Nanobody mutations against cob(I)yrinic acid a,c-diamide adenosyltransferase

The target is cob(I)yrinic acid a,c-diamide adenosyltransferase from Actinomycetes.

Target sequence: MTTGRRRRQPTDGIVMLFVGDGWGKSAASFGYAMRSAGRGWATLVVQFLKGEPWNAAEAASARRLGVEWAVFTPATSWGAAQPQALGAMAWERSRVAIESGEYGLVILDELTHAVHAGWVDEREVVETLERRAASTSVIVTGRTASGPLVSAADTVTRFSAEKHREKRGILQ

Starting nanobody, numbered sequentially along the chain: QVQLQESGGGLVQAGGSLRLSCAASGNIRRFIFLGWYRQAPGKEREFVAAISRRGITIYADSVKGRFTISRDNAKNTVYLQMNSLKPEDTAVYYCASEGGEYWGQGTQVTVSS

Backbone model:
Amino acid sequence: MTTGRRRRQPTDGIVMLFVGDGWGKSAASFGYAMRSAGRGWATLVVQFLKGEPWNAAEAASARRLGVEWAVFTPATSWGAAQPQALGAMAWERSRVAIESGEYGLVILDELTHAVHAGWVDEREVVETLERRAASTSVIVTGRTASGPLVSAADTVTRFSAEKHREKRGILQ
Amino acid sequence: QVQLQESGGGLVQAGGSLRLSCAASGNIRRFIFLGWYRQAPGKEREFVAAISRRGITIYADSVKGRFTISRDNAKNTVYLQMNSLKPEDTAVYYCASEGGEYWGQGTQVTVSS
């Protein structure tokens, strides 16, 4: 099939929520970004916080795959002193993308922290997910999520730490 | 594709004011915020200010209180009002989309002492 059909999207999207204290939520999210890009879908990752550093390797891979990457951290030269404004701008970018119909997948990395910090209004998040373009899937990640956010999700996956003592090799 | 065109630069005495404009055209739906950066000769490009479509603003500490960024969504134009200008504000000022994907050609601002 020609590249002209690469960006076709499914008729129904899904809302997935990755929560818990265990490592792997961002890696799993990027795995779905790889699948989305491989299917020819337009794909966006929005990072709300500098929780774990997303390094140049992930950004380089995203570029090679055609995944759009929006980073709202001091590393983007907008300064760390304005986290409320950065969180609100990241959310504004996310809402427009989710409602646009232009994306097959939108990943909202660490959104639940921005909600708990009061930078992003949870009611607006839930309403946006309800109004999302039918073909757009959304992944939301963070440590915890409220009842309303859980109810808005179609799936919830909890990442639990069973043995987390070493941070070397691929984990650094 | 997005095109960004700056205007309004020039020569001004210290303490004076200038207003820069950045006209955006093309598919701007994918760019929720636009910003201003500047680069003095021999220095790295540095962030000045940014504004989102909803009007959320962010400023570098060096310009806070002196510069005001604003946006007219109907005209797809972003403005930078620069007051109380200092010689150290001398630079080429660039309009840019988030993440630096698109840049204007730059406009020279020179502040004489």

All structures and effects on binding here are computed predictions, not measurements.

What do A50Y and I56N do to the starting nanobody, where, in CDR2, A50 grazes the target's M89 and I56 rests on its A85, A88 and M89? The pair ranks far worse, with no reliable binding pose, so the start remains the parent sequence. Tyrosine may crowd the site, or polar asparagine may suit the nonpolar patch poorly.

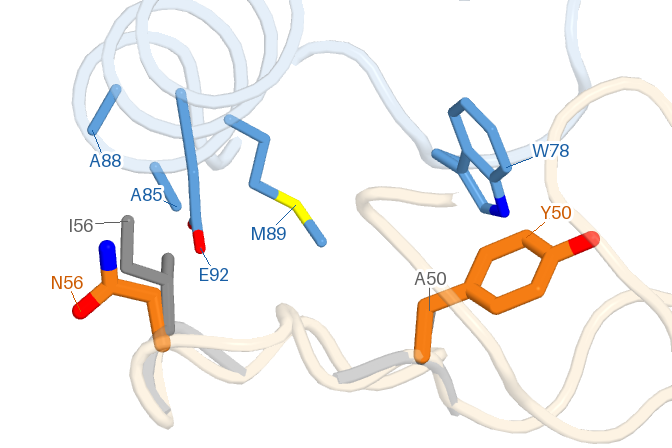
I56N and A50Y overlaid on the earlier pose near target W78, A85, A88, M89 and E92, with old side chains gray, new ones orange and target residues blue. The close-ups each come from a single predicted structure, whose polar contacts are dashed; the description keeps to bonds found in a majority of the models.

How does A50M fare with F33L, which replaces a CDR1 ring lying against the target's F72, W78 and M89? The predicted effect is positive, and both mutations enter the parent sequence. L33 keeps F72 and M89, while M50 reaches W78 and M89. The smaller leucine and longer methionine may share this hydrophobic surface more comfortably.

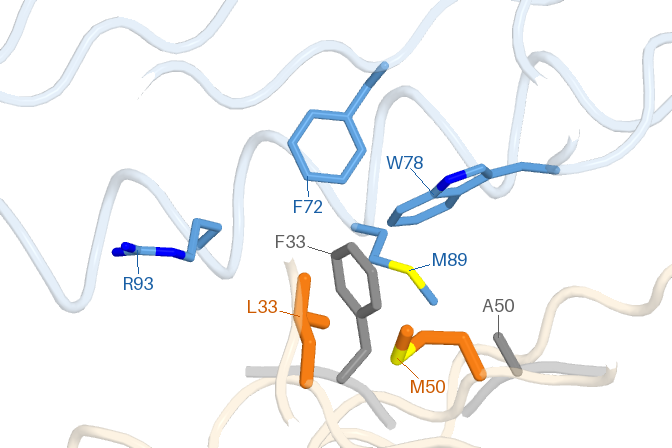
F33L and A50M with target F72, W78, M89 and R93.

What if M50A shortens that methionine while R30S removes a CDR1 arginine near the target's like-charged R93? The variant ranks worse and is dropped. S30 makes no lasting contact, and A50 loses M89, although L33 now touches W78. Thinner packing may be responsible, but so may the missing arginine.

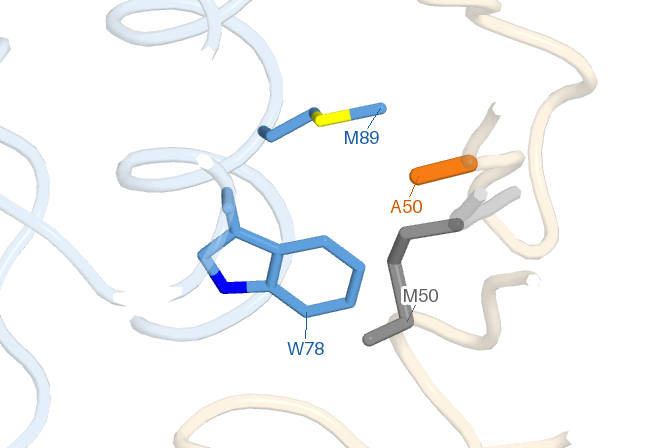
M50A with target W78 and M89.

Can I56K, on the target's A85, A88 and M89, be combined with E98L, at a CDR3 glutamate salt-bridged to its R93? This is predicted to diminish binding sharply, and the parent sequence stands. No dependable pose emerges, plausibly because a charge lands on a nonpolar patch, a salt bridge disappears, or both.

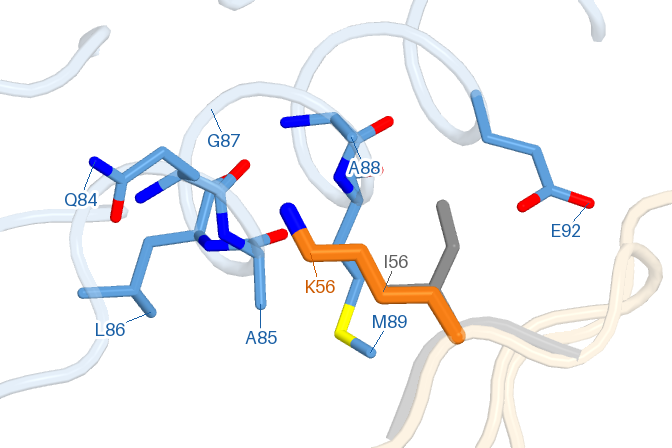
I56K overlaid on the earlier pose near target A85, A88 and M89.

What follows from R29G and I51F, given that R29 in CDR1 leans on the target's E102 and I51 in CDR2 only brushes its M89? The pair is computed to be very unfavorable and is discarded. The nanobody cannot be placed with confidence. Glycine may loosen CDR1, or phenylalanine may distort the base of CDR2.

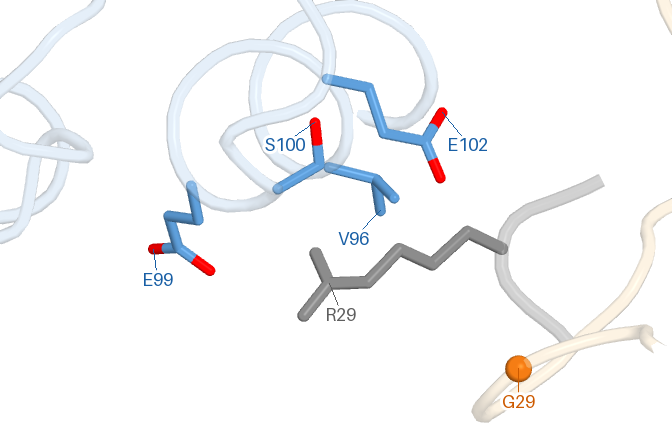
R29G overlaid on the earlier pose near target V96, S100 and E102.

Next, what about I32W and R54D? In CDR1, I32 sits against the target's E92, R93 and V96. In CDR2, R54 lies on target E92, forms a backbone hydrogen bond with it, and pairs with E124 despite the nearby positive R95. The predicted effect is strongly negative, with no trustworthy pose, so neither is kept. Aspartate would face acidic residues, and tryptophan may be too large.

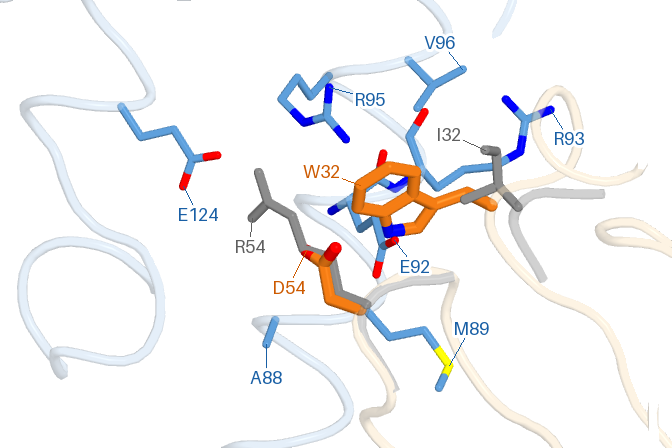
I32W and R54D overlaid on the earlier pose near target E92, R93, R95, V96 and E124.

Do T57H and G99Q matter, when T57 in CDR2 just skims the target's Q82, A85 and M89 and G99 in CDR3 has no stable contact? Together they are predicted to boost binding, and both are carried forward. Q99 hydrogen-bonds to the backbone of target V71 and lies against F72, while H57 stays peripheral. The glutamine's reach is the likelier explanation, though it is not tested alone.

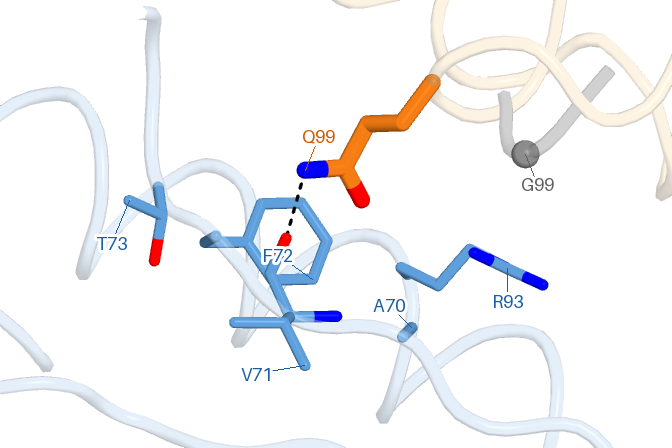
G99Q with target A70, V71, F72, T73 and R93.

How do R29T and S52P compare? R29 now spans the target's V96, S100 and E102, salt-bridging the last, and S52 in CDR2 hydrogen-bonds to its E92. The variant ranks far worse and is set aside, having no convincing pose. Proline cannot donate serine's hydrogen bond and may bend the loop, while threonine may be too short to cover the arginine's patch.

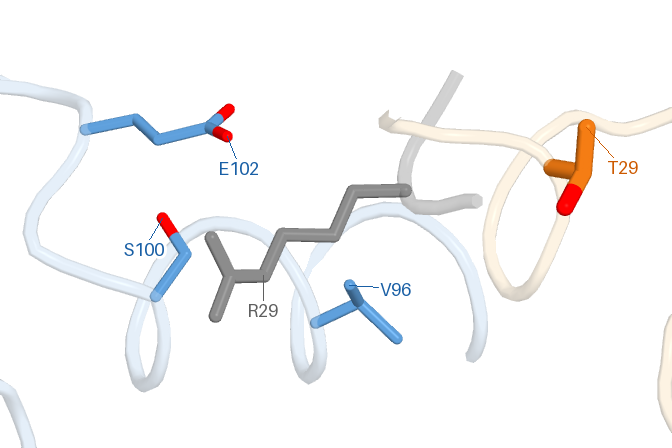
R29T overlaid on the earlier pose near target V96, S100 and E102.

What happens when R29Y replaces that same arginine and I56V trims the side chain on the target's A85, A88 and M89? The pair is computed to be favorable and joins the parent sequence. Y29 covers V96, S100 and E102 without the salt bridge, and V56 keeps the isoleucine's partners. Position 29 seems not to need a charge, but the contacts do not reveal which mutation helps.

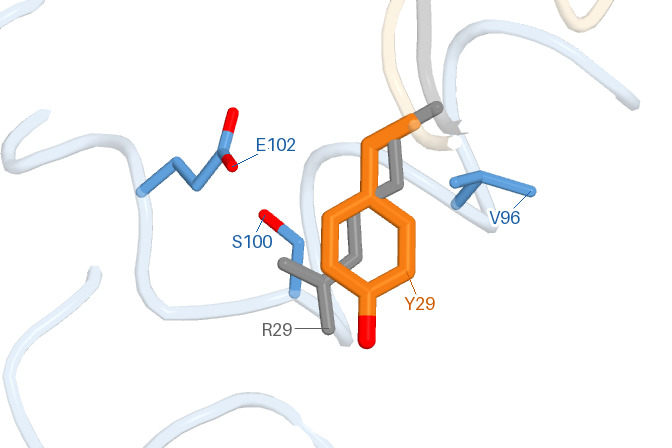
R29Y with target V96, S100 and E102.

Where does Y29G, removing that ring, lead alongside I58M, at a CDR2 residue nestled among the target's W78, Q82, A85, L86 and M89? The predicted effect is strongly negative, leaving the parent sequence unchanged. M58 retains these partners, but G29 only grazes V96. The nanobody's N27 and R30 lose hydrogen bonds to target E102 and Y103, respectively, and its Q99 leaves F72, although its I32 gains R93. This points toward lost support in CDR1, without clearing I58M.

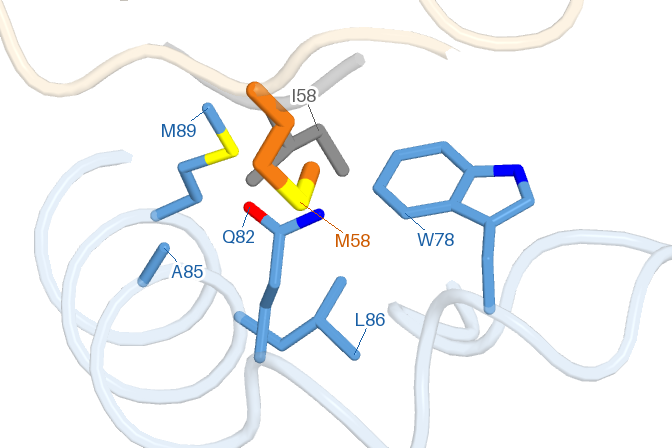
I58M with target W78, Q82, A85, L86 and M89.

And Y29L, at the same site, with L33V, on the target's F72 and M89? The variant ranks about the same and is not adopted. Both new side chains keep their partners, and L29 adds a backbone hydrogen bond to target R93. The nanobody's N27 and R30 lose polar links to target E102 and Y103, perhaps offset by fresh packing elsewhere on E68, F72 and R93.

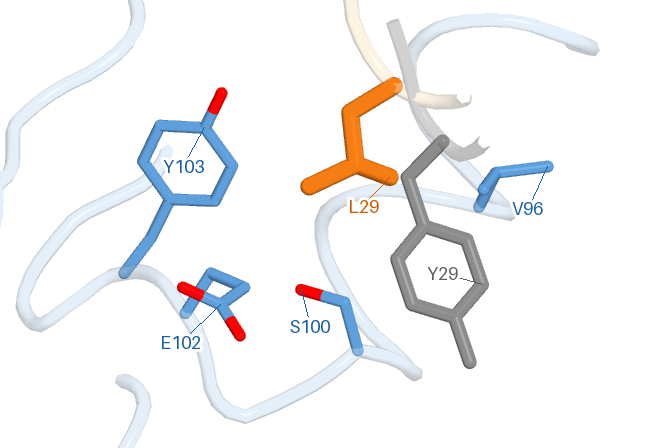
Y29L with target V96, S100, E102 and Y103.

Does Y29L behave differently beside F31L, at a CDR1 residue with no persistent target contact? The predicted effect is again roughly neutral, so the parent sequence stays. L29 covers the target's V96, S100 and E102, and L31 remains unengaged. A sizeable aliphatic side chain apparently can stand in for the ring at 29.

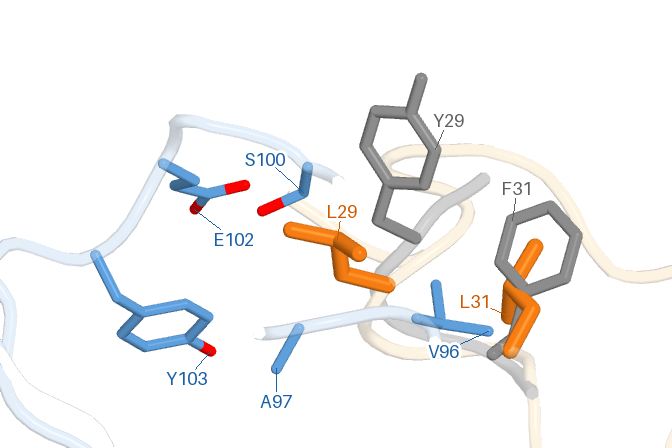
Y29L and F31L with target V96, A97, S100, E102 and Y103.

What comes of I51V and H57F, where both old residues lightly touch the target's M89, and H57 also its Q82 and A85? The ranking hardly moves, and neither is retained. The replacements make the same glancing contacts, suggesting that these positions lie at the margin of the interface.

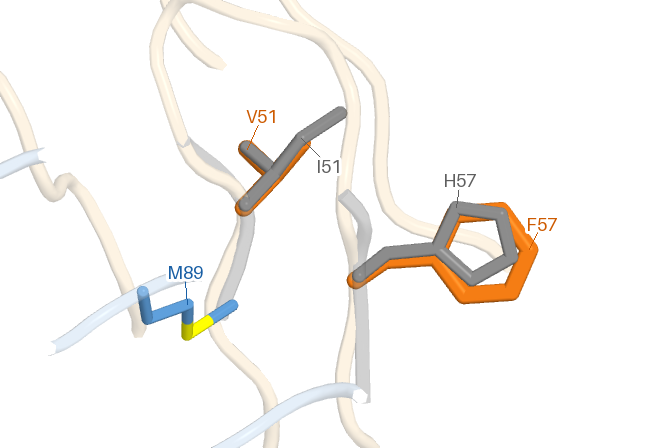
H57F and I51V with target M89.

How does R30S fare with Q99N? R30 now forms salt bridges with the target's E68 and E102 and a hydrogen bond with its Y103, while Q99 meets the target's V71 backbone, F72 and W78. Binding is predicted to diminish greatly, and the variant is dropped. S30 loses its hold, and N99 bonds to the backbone of target W69 instead, giving up the aromatic packing. Both positions may need the longer side chain.

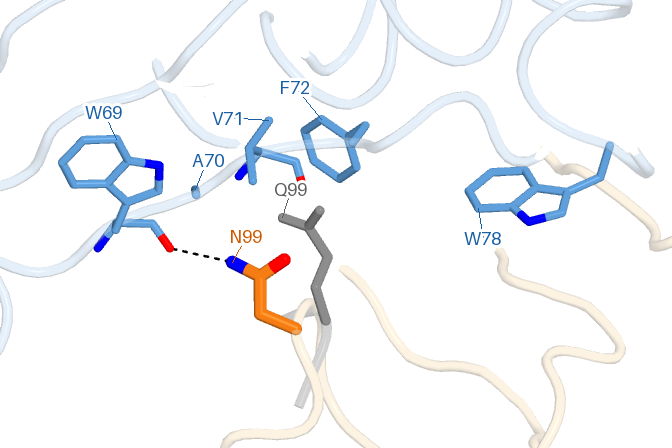
Q99N with target W69, A70, V71, F72 and W78.

What is the effect of M50T and S52Y, replacing the methionine on the target's W78 and M89 and the serine bonded to its E92? They are computed to be highly unfavorable, yield no credible pose and are not kept. Threonine probably covers less hydrophobic surface, and tyrosine may not fit where serine does.

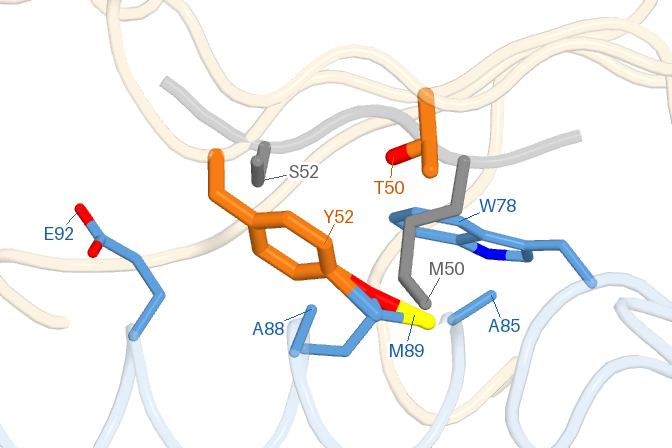
S52Y and M50T overlaid on the earlier pose near target W78, A85, A88, M89 and E92.

The best design overall carries R29Y, F33L, A50M, I56V, T57H and G99Q. It ranks far better than the start, and its interface is predicted with confidence.

Final sequence: QVQLQESGGGLVQAGGSLRLSCAASGNIYRFILLGWYRQAPGKEREFVAMISRRGVHIYADSVKGRFTISRDNAKNTVYLQMNSLKPEDTAVYYCASEQGEYWGQGTQVTVSS

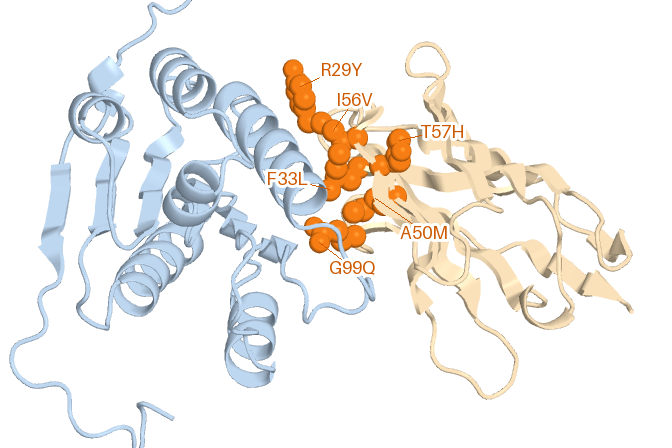
The whole final complex, with the target pale blue, the nanobody pale orange and side chains that differ from the start as orange spheres.

The predictions favor nonpolar side chains over the target's F72, W78, A85, A88 and M89, supplied by the nanobody's F47, L33, M50, V56 and I58. At the target's V96, they favor I32 together with a substantial residue at 29, such as tyrosine or leucine.

Around this packing, the favored designs match the target's polar groups: R30 for E68, E102 and Y103, N27 for E102, S52 and backbone bonds from R53 and R54 for E92, R54 for E124, E98 for R93, and Q99 for the V71 backbone. Nanobody positions 31, 51 and 57 appear tolerant of the mutations tried.

Because mutations come in pairs, the cautions are inferences. The predictions argue against short side chains at 29, 30 and 99, a polar residue at 56, a small or aromatic one at 50, and proline or bulk at 52. They also cast doubt on enlarging I32 or giving up the charges of R54 and E98.